Tuning a minibinder against a bacterial TPM domain

The surface this binder covers on its target, a bacterial TPM domain-containing protein, centers on an exposed strand, with helices and loops on either side. It mixes acidic and basic side chains with hydrophobic patches. All structures here are computed, and every effect described comes from a model's assessment of the interface, not from a measurement.

Target sequence: MDKAGVLNQQTVEEITQINESDLSKVTGHPEIAVITVKTTVDEAIEDYAQEQAQKYHIGRKGWNNGILFVIATKDRKVRMDTGYGVEDVLPDDYINTLISGKTKEELHQNDWNAGVLSIVKQTSQRLQQKSDTLLSPSQQKEKFEDPFSVAL

Starting binder, 65 residues: MTEEEKKTVAEIKRLLALAKKTGKEYYVEYEKDNHTYKLKITKNQTLFELLNLYFTNPVTVDLDQ

Modelled complex:
């Protein structure tokens, strides 16, 4: 959802193809959603992203495999929220590496199409490479239903 | 889970049950990475869904750092 109007038709089509084709081959068919806004205004990007995640139910029911990438172009911030079902594949240190170097420079220079596509493509490739490690709904429920037997 | 996470999970469970009983909306505040989140709890949510939101691994990057 490109509310900031910074993504061209080709970028949107590539993201759609990744979600509908490339990710259909990944366990649970995860979903990568991109939201662009000019600003989150009186709201921190963290709060905005959480509200959007609750609103749009990104990913597949029960899989918690939605990935939300939020770009606030005027606020100069990006945020990536990953569902519990993909956290072992997309840990914080991997995501920080993903949004670094060339990709971060592209976003810094307002090359939104290149930067967004770089993130979406690399995230998709990672999910494809690690498909066998993704947690099913029952595996996730087992962890939550007995918190005393799960040492976090 | 840390003791703080256990406490927050217990509060989420309690408020979800209350939301289902009363139909009212409730909020749990928690802190992660120096930001205070306000998680909305409504009767139409599942515990599984709420725990997913609470345990989300977020990353925020300032483009001009």
């Amino acid at each position: 959802m490109d509310k900031a109007g910074v993504l061209n038709q080709q970028t949107v089509e590539e993201i759609t193809q990744i979600n509908e084709s490339d990710l259909s081959k990944v366990t649970g068919h995860p979903e990568i959603a991109v939201i662009t806004v000019k600003t989150t205004v009186d709201e921190a990007i963290e709060d905005y992203a959480q509200e959007q995640a609750q609103k749009y139910h990104i990913g597949r029911k029960g899989w918690n495999n939605g990935i939300l990438f939020v770009i606030a172009t005027k606020d100069r911030k990006v945020r990536m929220d990953t569902g519990y079902g993909v956290e072992d594949v997309l840990p914080d240190d991997y995501i920080n590496t993903l949004i670094s170097g060339k990709t971060k420079e592209e976003l810094h220079q307002n090359d939104w199409n290149a930067g967004v596509l770089s993130i979406v493509k690399q995230t998709s490739q990672r999910l494809q490479q690690k498909s066998d490690t993704l947690l099913s709904p029952s595996q996730q429920k087992e962890k939550f239903e007995d918190p005393f037997s799960v040492a976090l | 889970m840390t003791e703080e996470e256990k406490k927050t999970v217990a509060e989420i469970k309690r408020l979800l049950a209350l939301a289902k009983k009363t139909g009212k909306e409730y909020y749990v505040e928690y802190e992660k990475d120096n930001h205070t989140y306000k998680l909305k709890i409504t009767k139409n949510q599942t515990l599984f869904e709420l725990l997913n939101l609470y345990f989300t691994n977020p990353v925020t990057v300032d483009l001009d750092q």

The binder's third strand runs along the target's strand from R76 to T82. Its first two strands face the target helix bearing E46, D47, Q50 and Q54, and its second helix lies near the target's N64, Y84 and F144. Each candidate is made from the current lead, initially the starting binder, and compared with it. All mutations are in the binder.

What does N52→Q, in the second helix, do?

Result: Computed binding is about the same, and the starting binder remains the lead. N52 rests against the target's N64 and hydrogen bonds to the backbone of its Y84. The longer glutamine keeps only the N64 contact, which suggests that the hydrogen bond is dispensable here.

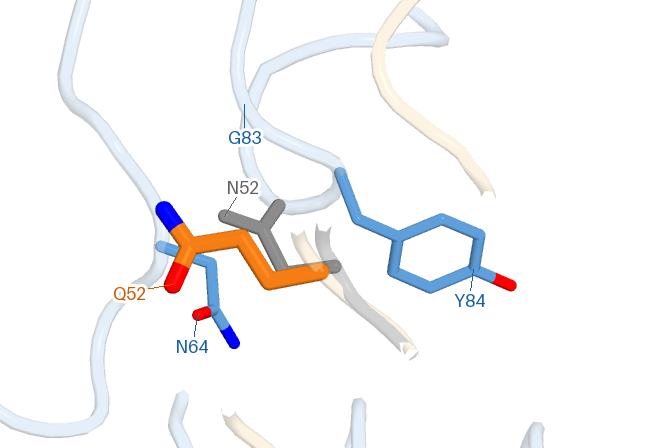
N52→Q near the target's N64, G83 and Y84, with the old side chain gray, the new one orange and target residues blue. Throughout, dashed lines are the polar contacts of just the one model drawn; a bond that most other predictions lack is treated as absent in the text.

How does N52→T fare at the same position?

Result: By the model, this candidate is about as likely to bind as the current lead, and it is set aside. Threonine is shorter and branched, but its placement is too uncertain to say what replaces the asparagine's contacts.

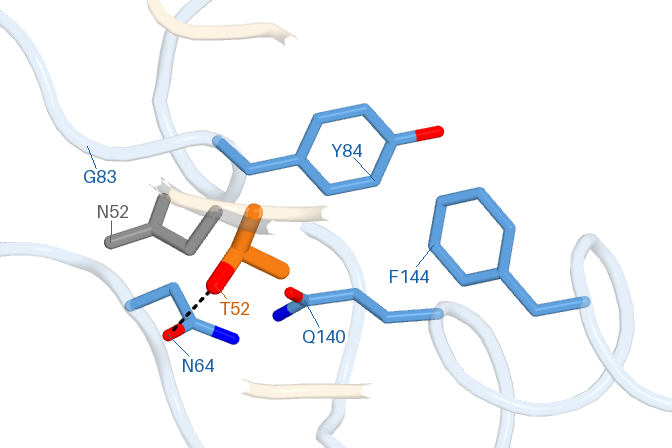
N52→T near the target's N64, G83 and Y84.

What about K38→H + L51→Y, in the second strand and second helix?

Result: Predicted binding holds steady, and neither mutation is kept. Lysine and histidine at 38 both only graze the target's Q50. Tyrosine at 51 leans on the target's F144 as leucine does, so the aromatic ring finds no new partner.

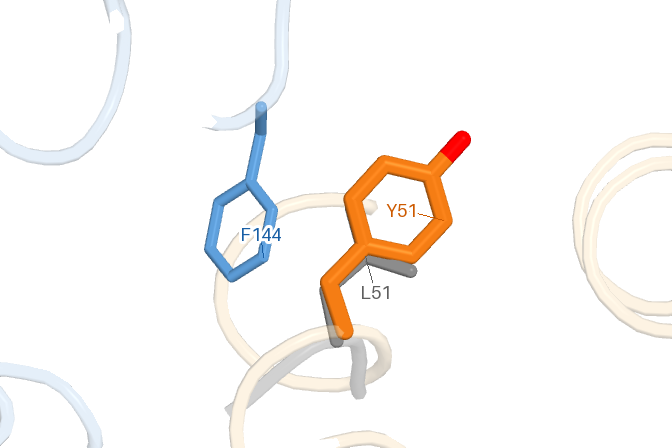
L51→Y beside the target's F144.

What happens with F48→H, in the second helix?

Result: Computed binding hardly moves, so the lead stays. F48 lies against the target's G62, N64, Q140, K141 and F144, whereas the smaller, more polar histidine retains only F144. Apparently the phenyl ring's broad contact contributes little overall.

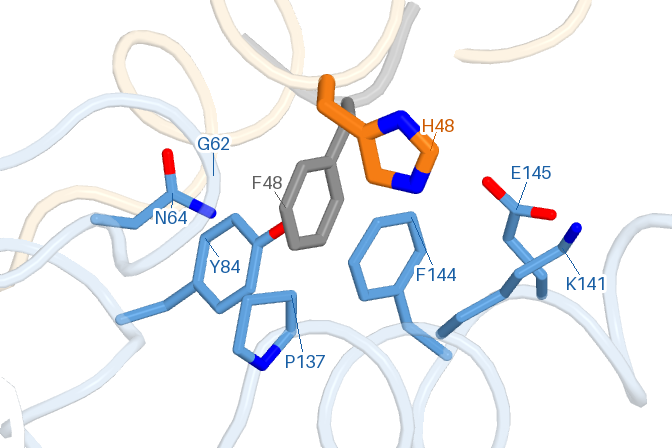
F48→H near the target's G62, N64, K141 and F144.

How does the binder respond to Y37→T + V61→A, in the second and third strands?

Result: This is a poorer predicted binder, and it is dropped. In the lead, Y37 lies against the target's E46 and R79 and hydrogen bonds to R79. V61 pairs its backbone with the target's V78 and nestles among V78, I99 and K104. Smaller side chains would plausibly cover less of these surfaces, but the model cannot place either reliably, and their separate effects are unknown.

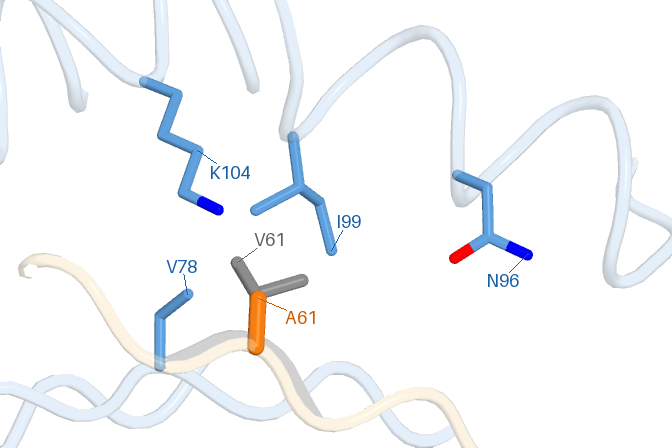
V61→A near the target's V78, I99 and K104.

What does F48→D do in the second helix?

Result: Computed binding goes up, and this candidate becomes the current lead. Aspartate gives up the ring's broad contact and hydrogen bonds to the target's N64, while the binder's L53 gains contact with the target's A53. A short hydrogen bond acceptor may suit this partly polar patch better than a ring. That would also fit histidine, which makes no such bond and brings no gain.

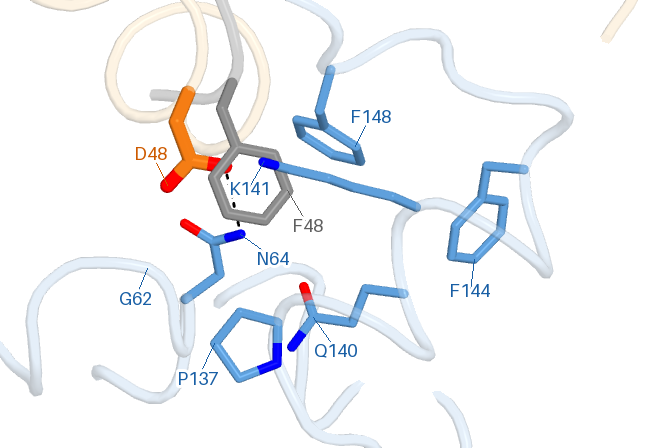
F48→D near the target's G62, N64, Q140, K141 and F144.

What follows from T56→I + N57→E, where a loop enters the third strand?

Result: The pair is neither a better nor a poorer predicted binder, and it is not carried forward. Isoleucine touches the target's D81 just as threonine does. Glutamate preserves the backbone bonds to the target's T82, but loses N57's hydrogen bonds to D92 and the L90 backbone, and brings negative charge close to E87 and D92. New contacts elsewhere, including a hydrogen bond from the binder's D48 to the target's Y84, may offset that repulsion.

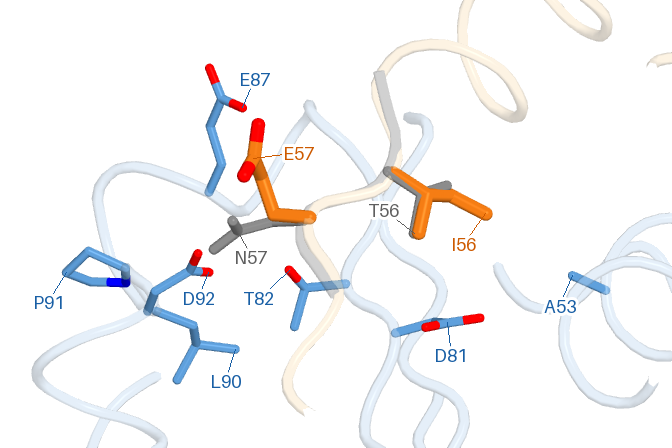
T56→I + N57→E near the target's D81, T82, E87, L90 and D92.

What is the effect of K13→E, a charge reversal in the first helix?

Result: The model sees no real change in binding, and K13 stays. The lysine only brushes the target's L152, and glutamate makes no lasting contact, as might be expected at the fringe of an interface.

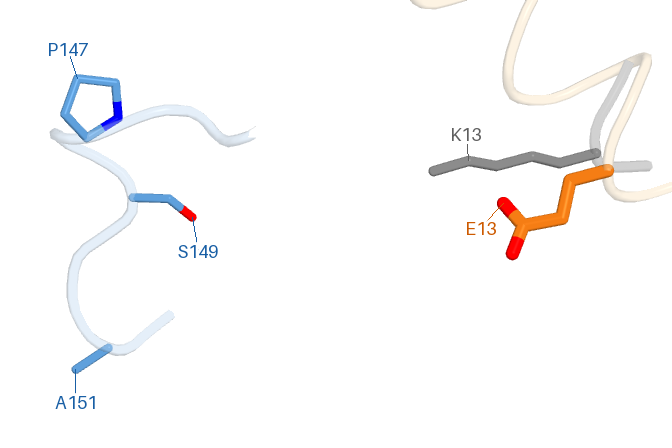
K13→E near the target's P147, S149 and A151.

How does L53→F, in the second helix, turn out?

Result: Computed binding is level with the current lead, which stands. Both side chains rest on the target's A53 and Q54. Nearby, the binder's P58 gains contact with the target's R79 and D81, while its N57 loses the backbone bonds to T82. The larger ring seems to redistribute contacts without net benefit.

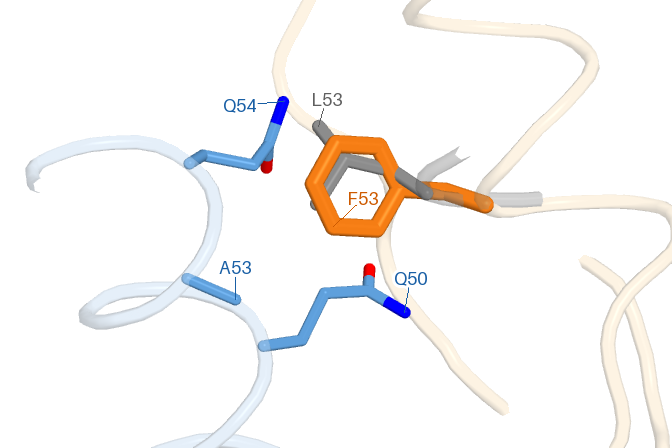
L53→F beside the target's Q50, A53 and Q54.

What comes of Q45→E, in the loop before the second helix?

Result: This is a better predicted binder, and it takes over as the lead, carrying D48 and E45. The mutation adds a negative charge with little change in shape. Both glutamine and glutamate only skim the target's Q54, so the contacts do not explain the gain.

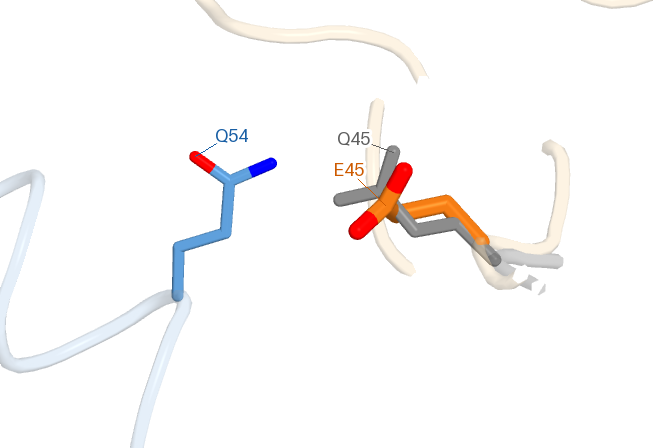
Q45→E near the target's Q54.

What about T56→R, in the loop before the third strand?

Result: Computed binding goes down, and T56 is retained. Arginine keeps threonine's contact with the target's D81 and adds a salt bridge to it, but also approaches the target's positively charged R79. That repulsion may outweigh the bridge. The uncharged isoleucine tried earlier, though in a pair, brings no such conflict.

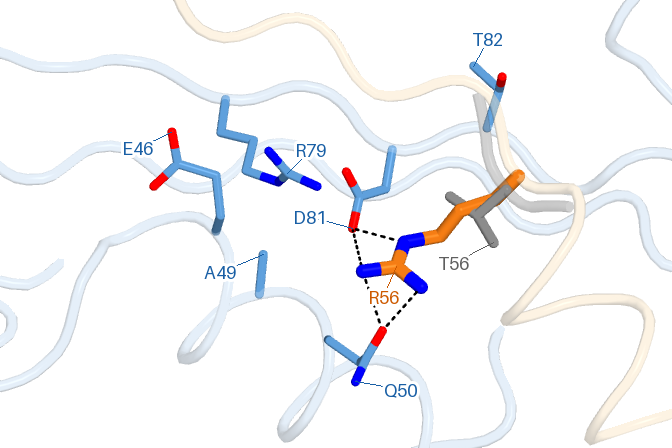
T56→R near the target's R79, D81 and T82.

What happens with N57→I + P58→S, neighbors in the third strand?

Result: By the model, this candidate is far more likely to bind, and both mutations join the current lead. Isoleucine keeps the backbone bonds to the target's T82 and lies against D92, giving up asparagine's hydrogen bonds to D92 and the L90 backbone. Where proline makes only glancing contacts, serine hydrogen bonds to the target's R79. The binder's V59 also gains contact with the target's N96. Branched isoleucine suits a strand and proline generally does not, so a more regular strand may help, but neither mutation can be credited alone.

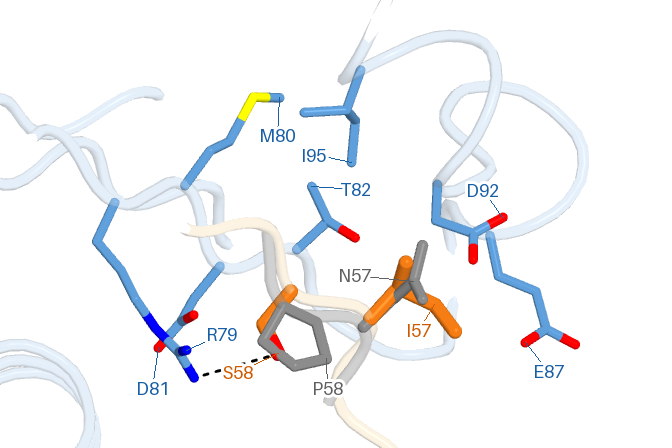
N57→I + P58→S along the target's R79, M80, D81, T82 and D92.

How does Y30→T, in the first strand, compare?

Result: It is a much poorer predicted binder and is not kept. Y30 hydrogen bonds to the target's Q50, while threonine has no stable contact with the target. The binder's Y37 and the backbone of its K38 pick up contacts with Q50, evidently without compensating. Threonine also has a hydroxyl, so tyrosine's reach probably matters.

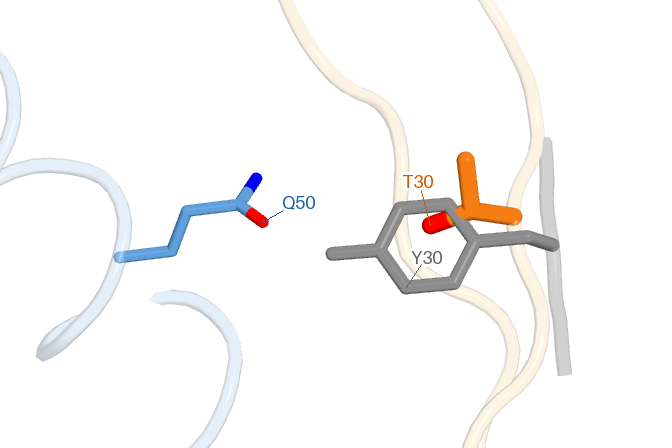
Y30→T near the target's Q50.

What does H35→L do in the second strand?

Result: Computed binding falls sharply, so H35 stays. Histidine lies against the target's E46 and D47 and hydrogen bonds to D47. Leucine keeps only the E46 contact. A purely hydrocarbon side chain offers these carboxylates no polar partner, which may explain the loss.

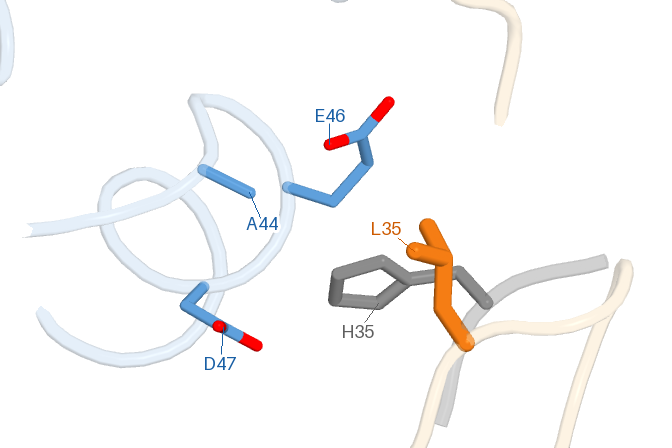
H35→L beside the target's E46 and D47.

And Y30→H + E45→S, in the first strand and the loop before the second helix?

Result: The model rates this candidate far less likely to bind, and the lead is unchanged. Histidine loses tyrosine's hydrogen bond to the target's Q50, and serine loses glutamate's faint contact with Q54. Neither touches the target consistently. The loss echoes Y30→T, but this pair also removes the favorable E45, so both mutations may contribute.

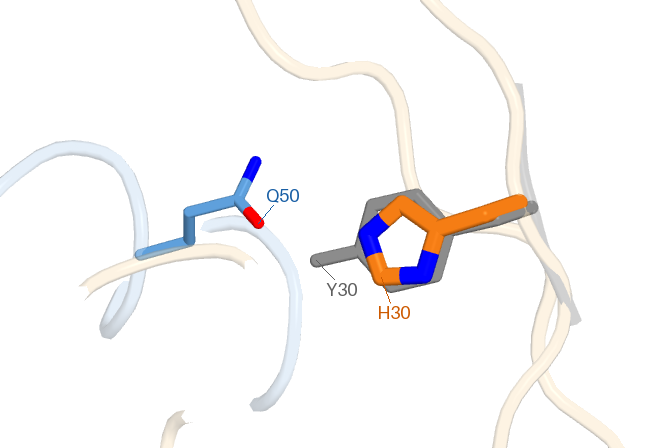
Y30→H near the target's Q50.

What is the outcome of F55→V, in the second helix?

Result: Valine makes a poorer predicted binder, and F55 remains. The phenylalanine touches the aromatic side chains of the target's Y84 and F144, while valine reaches only Y84. Being hydrophobic seems insufficient here without the size to span both.

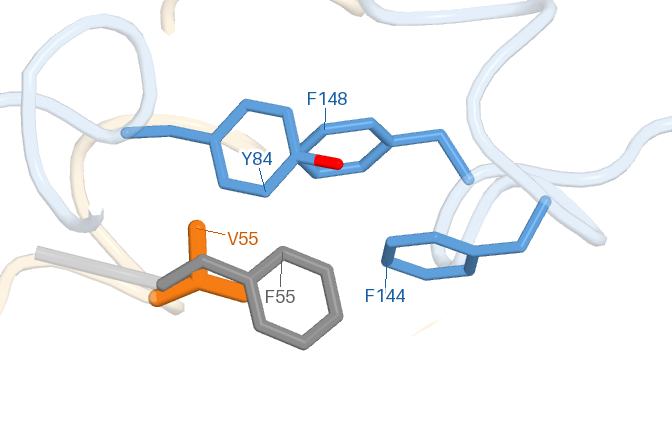
F55→V beside the target's Y84 and F144.

How does H35→K fare in the second strand?

Result: Computed binding drops a long way, and the mutation is discarded. Lysine keeps the contact with the target's E46 and forms a salt bridge to D47, but loses histidine's close fit against D47. Taken with leucine, this suggests that the site favors a compact ring that both fits snugly and hydrogen bonds, and that opposite charge is no substitute.

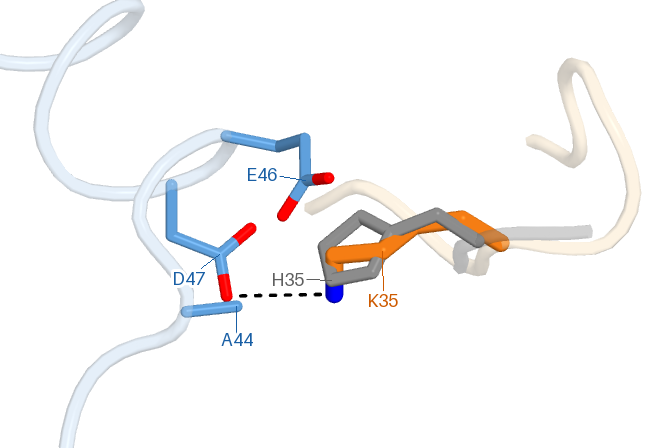
H35→K beside the target's E46 and D47.

What does I57→Y do in the third strand?

Result: By the model it is less likely to bind, so I57 stays. Tyrosine preserves the backbone bonds to the target's T82 and the contact with D92, and it also touches and hydrogen bonds to E87. The added contacts do not explain the decline, though a bulky ring may suit this spot less well than isoleucine.

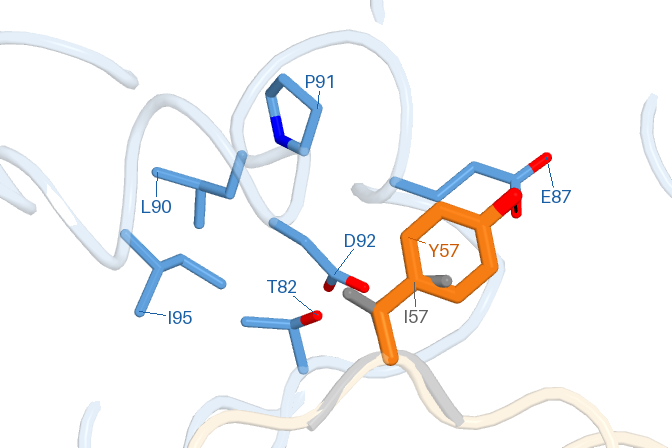
I57→Y near the target's T82, E87 and D92.

The best design overall carries Q45→E + F48→D + N57→I + P58→S. It is a far better predicted binder than the start, and its interface is modelled with confidence.

Final sequence: MTEEEKKTVAEIKRLLALAKKTGKEYYVEYEKDNHTYKLKITKNETLDELLNLYFTISVTVDLDQ

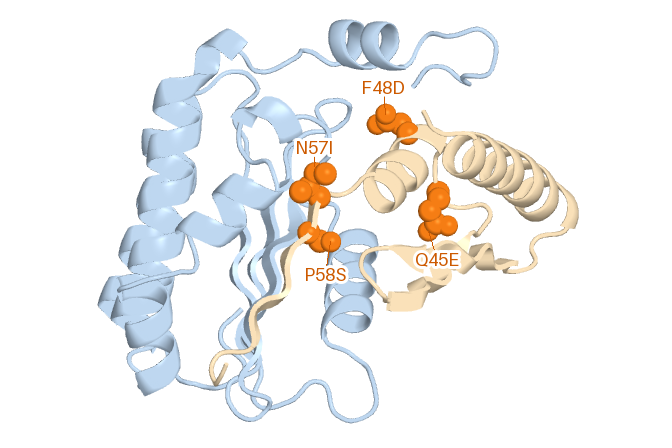
The whole final complex, with the target pale blue, the binder pale orange and the side chains that differ from the start as orange spheres.

The predictions favor a binder that pairs along the target's exposed strand, with the backbones of I57, V59, V61 and L63 bonding to the target's T82, M80, V78 and R76. Hydrophobic side chains follow that line: V59 against the target's I95, V61 against I99, and L63 against V78, L107 and W112. The binder's Y37, S58 and T60 offer hydroxyls to the target's R79, and D64 forms a salt bridge with R76. Of these, V59, T60, L63 and D64 are never varied, so their roles rest on the modelled structure alone.

Around the strand, the model favors isoleucine at binder position 57 together with serine at 58, tyrosine at 30 to reach the target's Q50, histidine at 35 against E46 and D47, and a large aromatic at 55 to span Y84 and F144. It prefers aspartate at 48, facing the target's N64, and glutamate at 45, for reasons the contacts leave open. Positions 13, 38, 51, 52 and 53 tolerate the substitutions tried.

The predictions argue against shortening the side chains at 30 or 55, shrinking 37 and 61 together, or placing leucine or lysine at 35, arginine at 56 or tyrosine at 57. On this surface, an extra salt bridge or hydrogen bond does not by itself make a better predicted binder.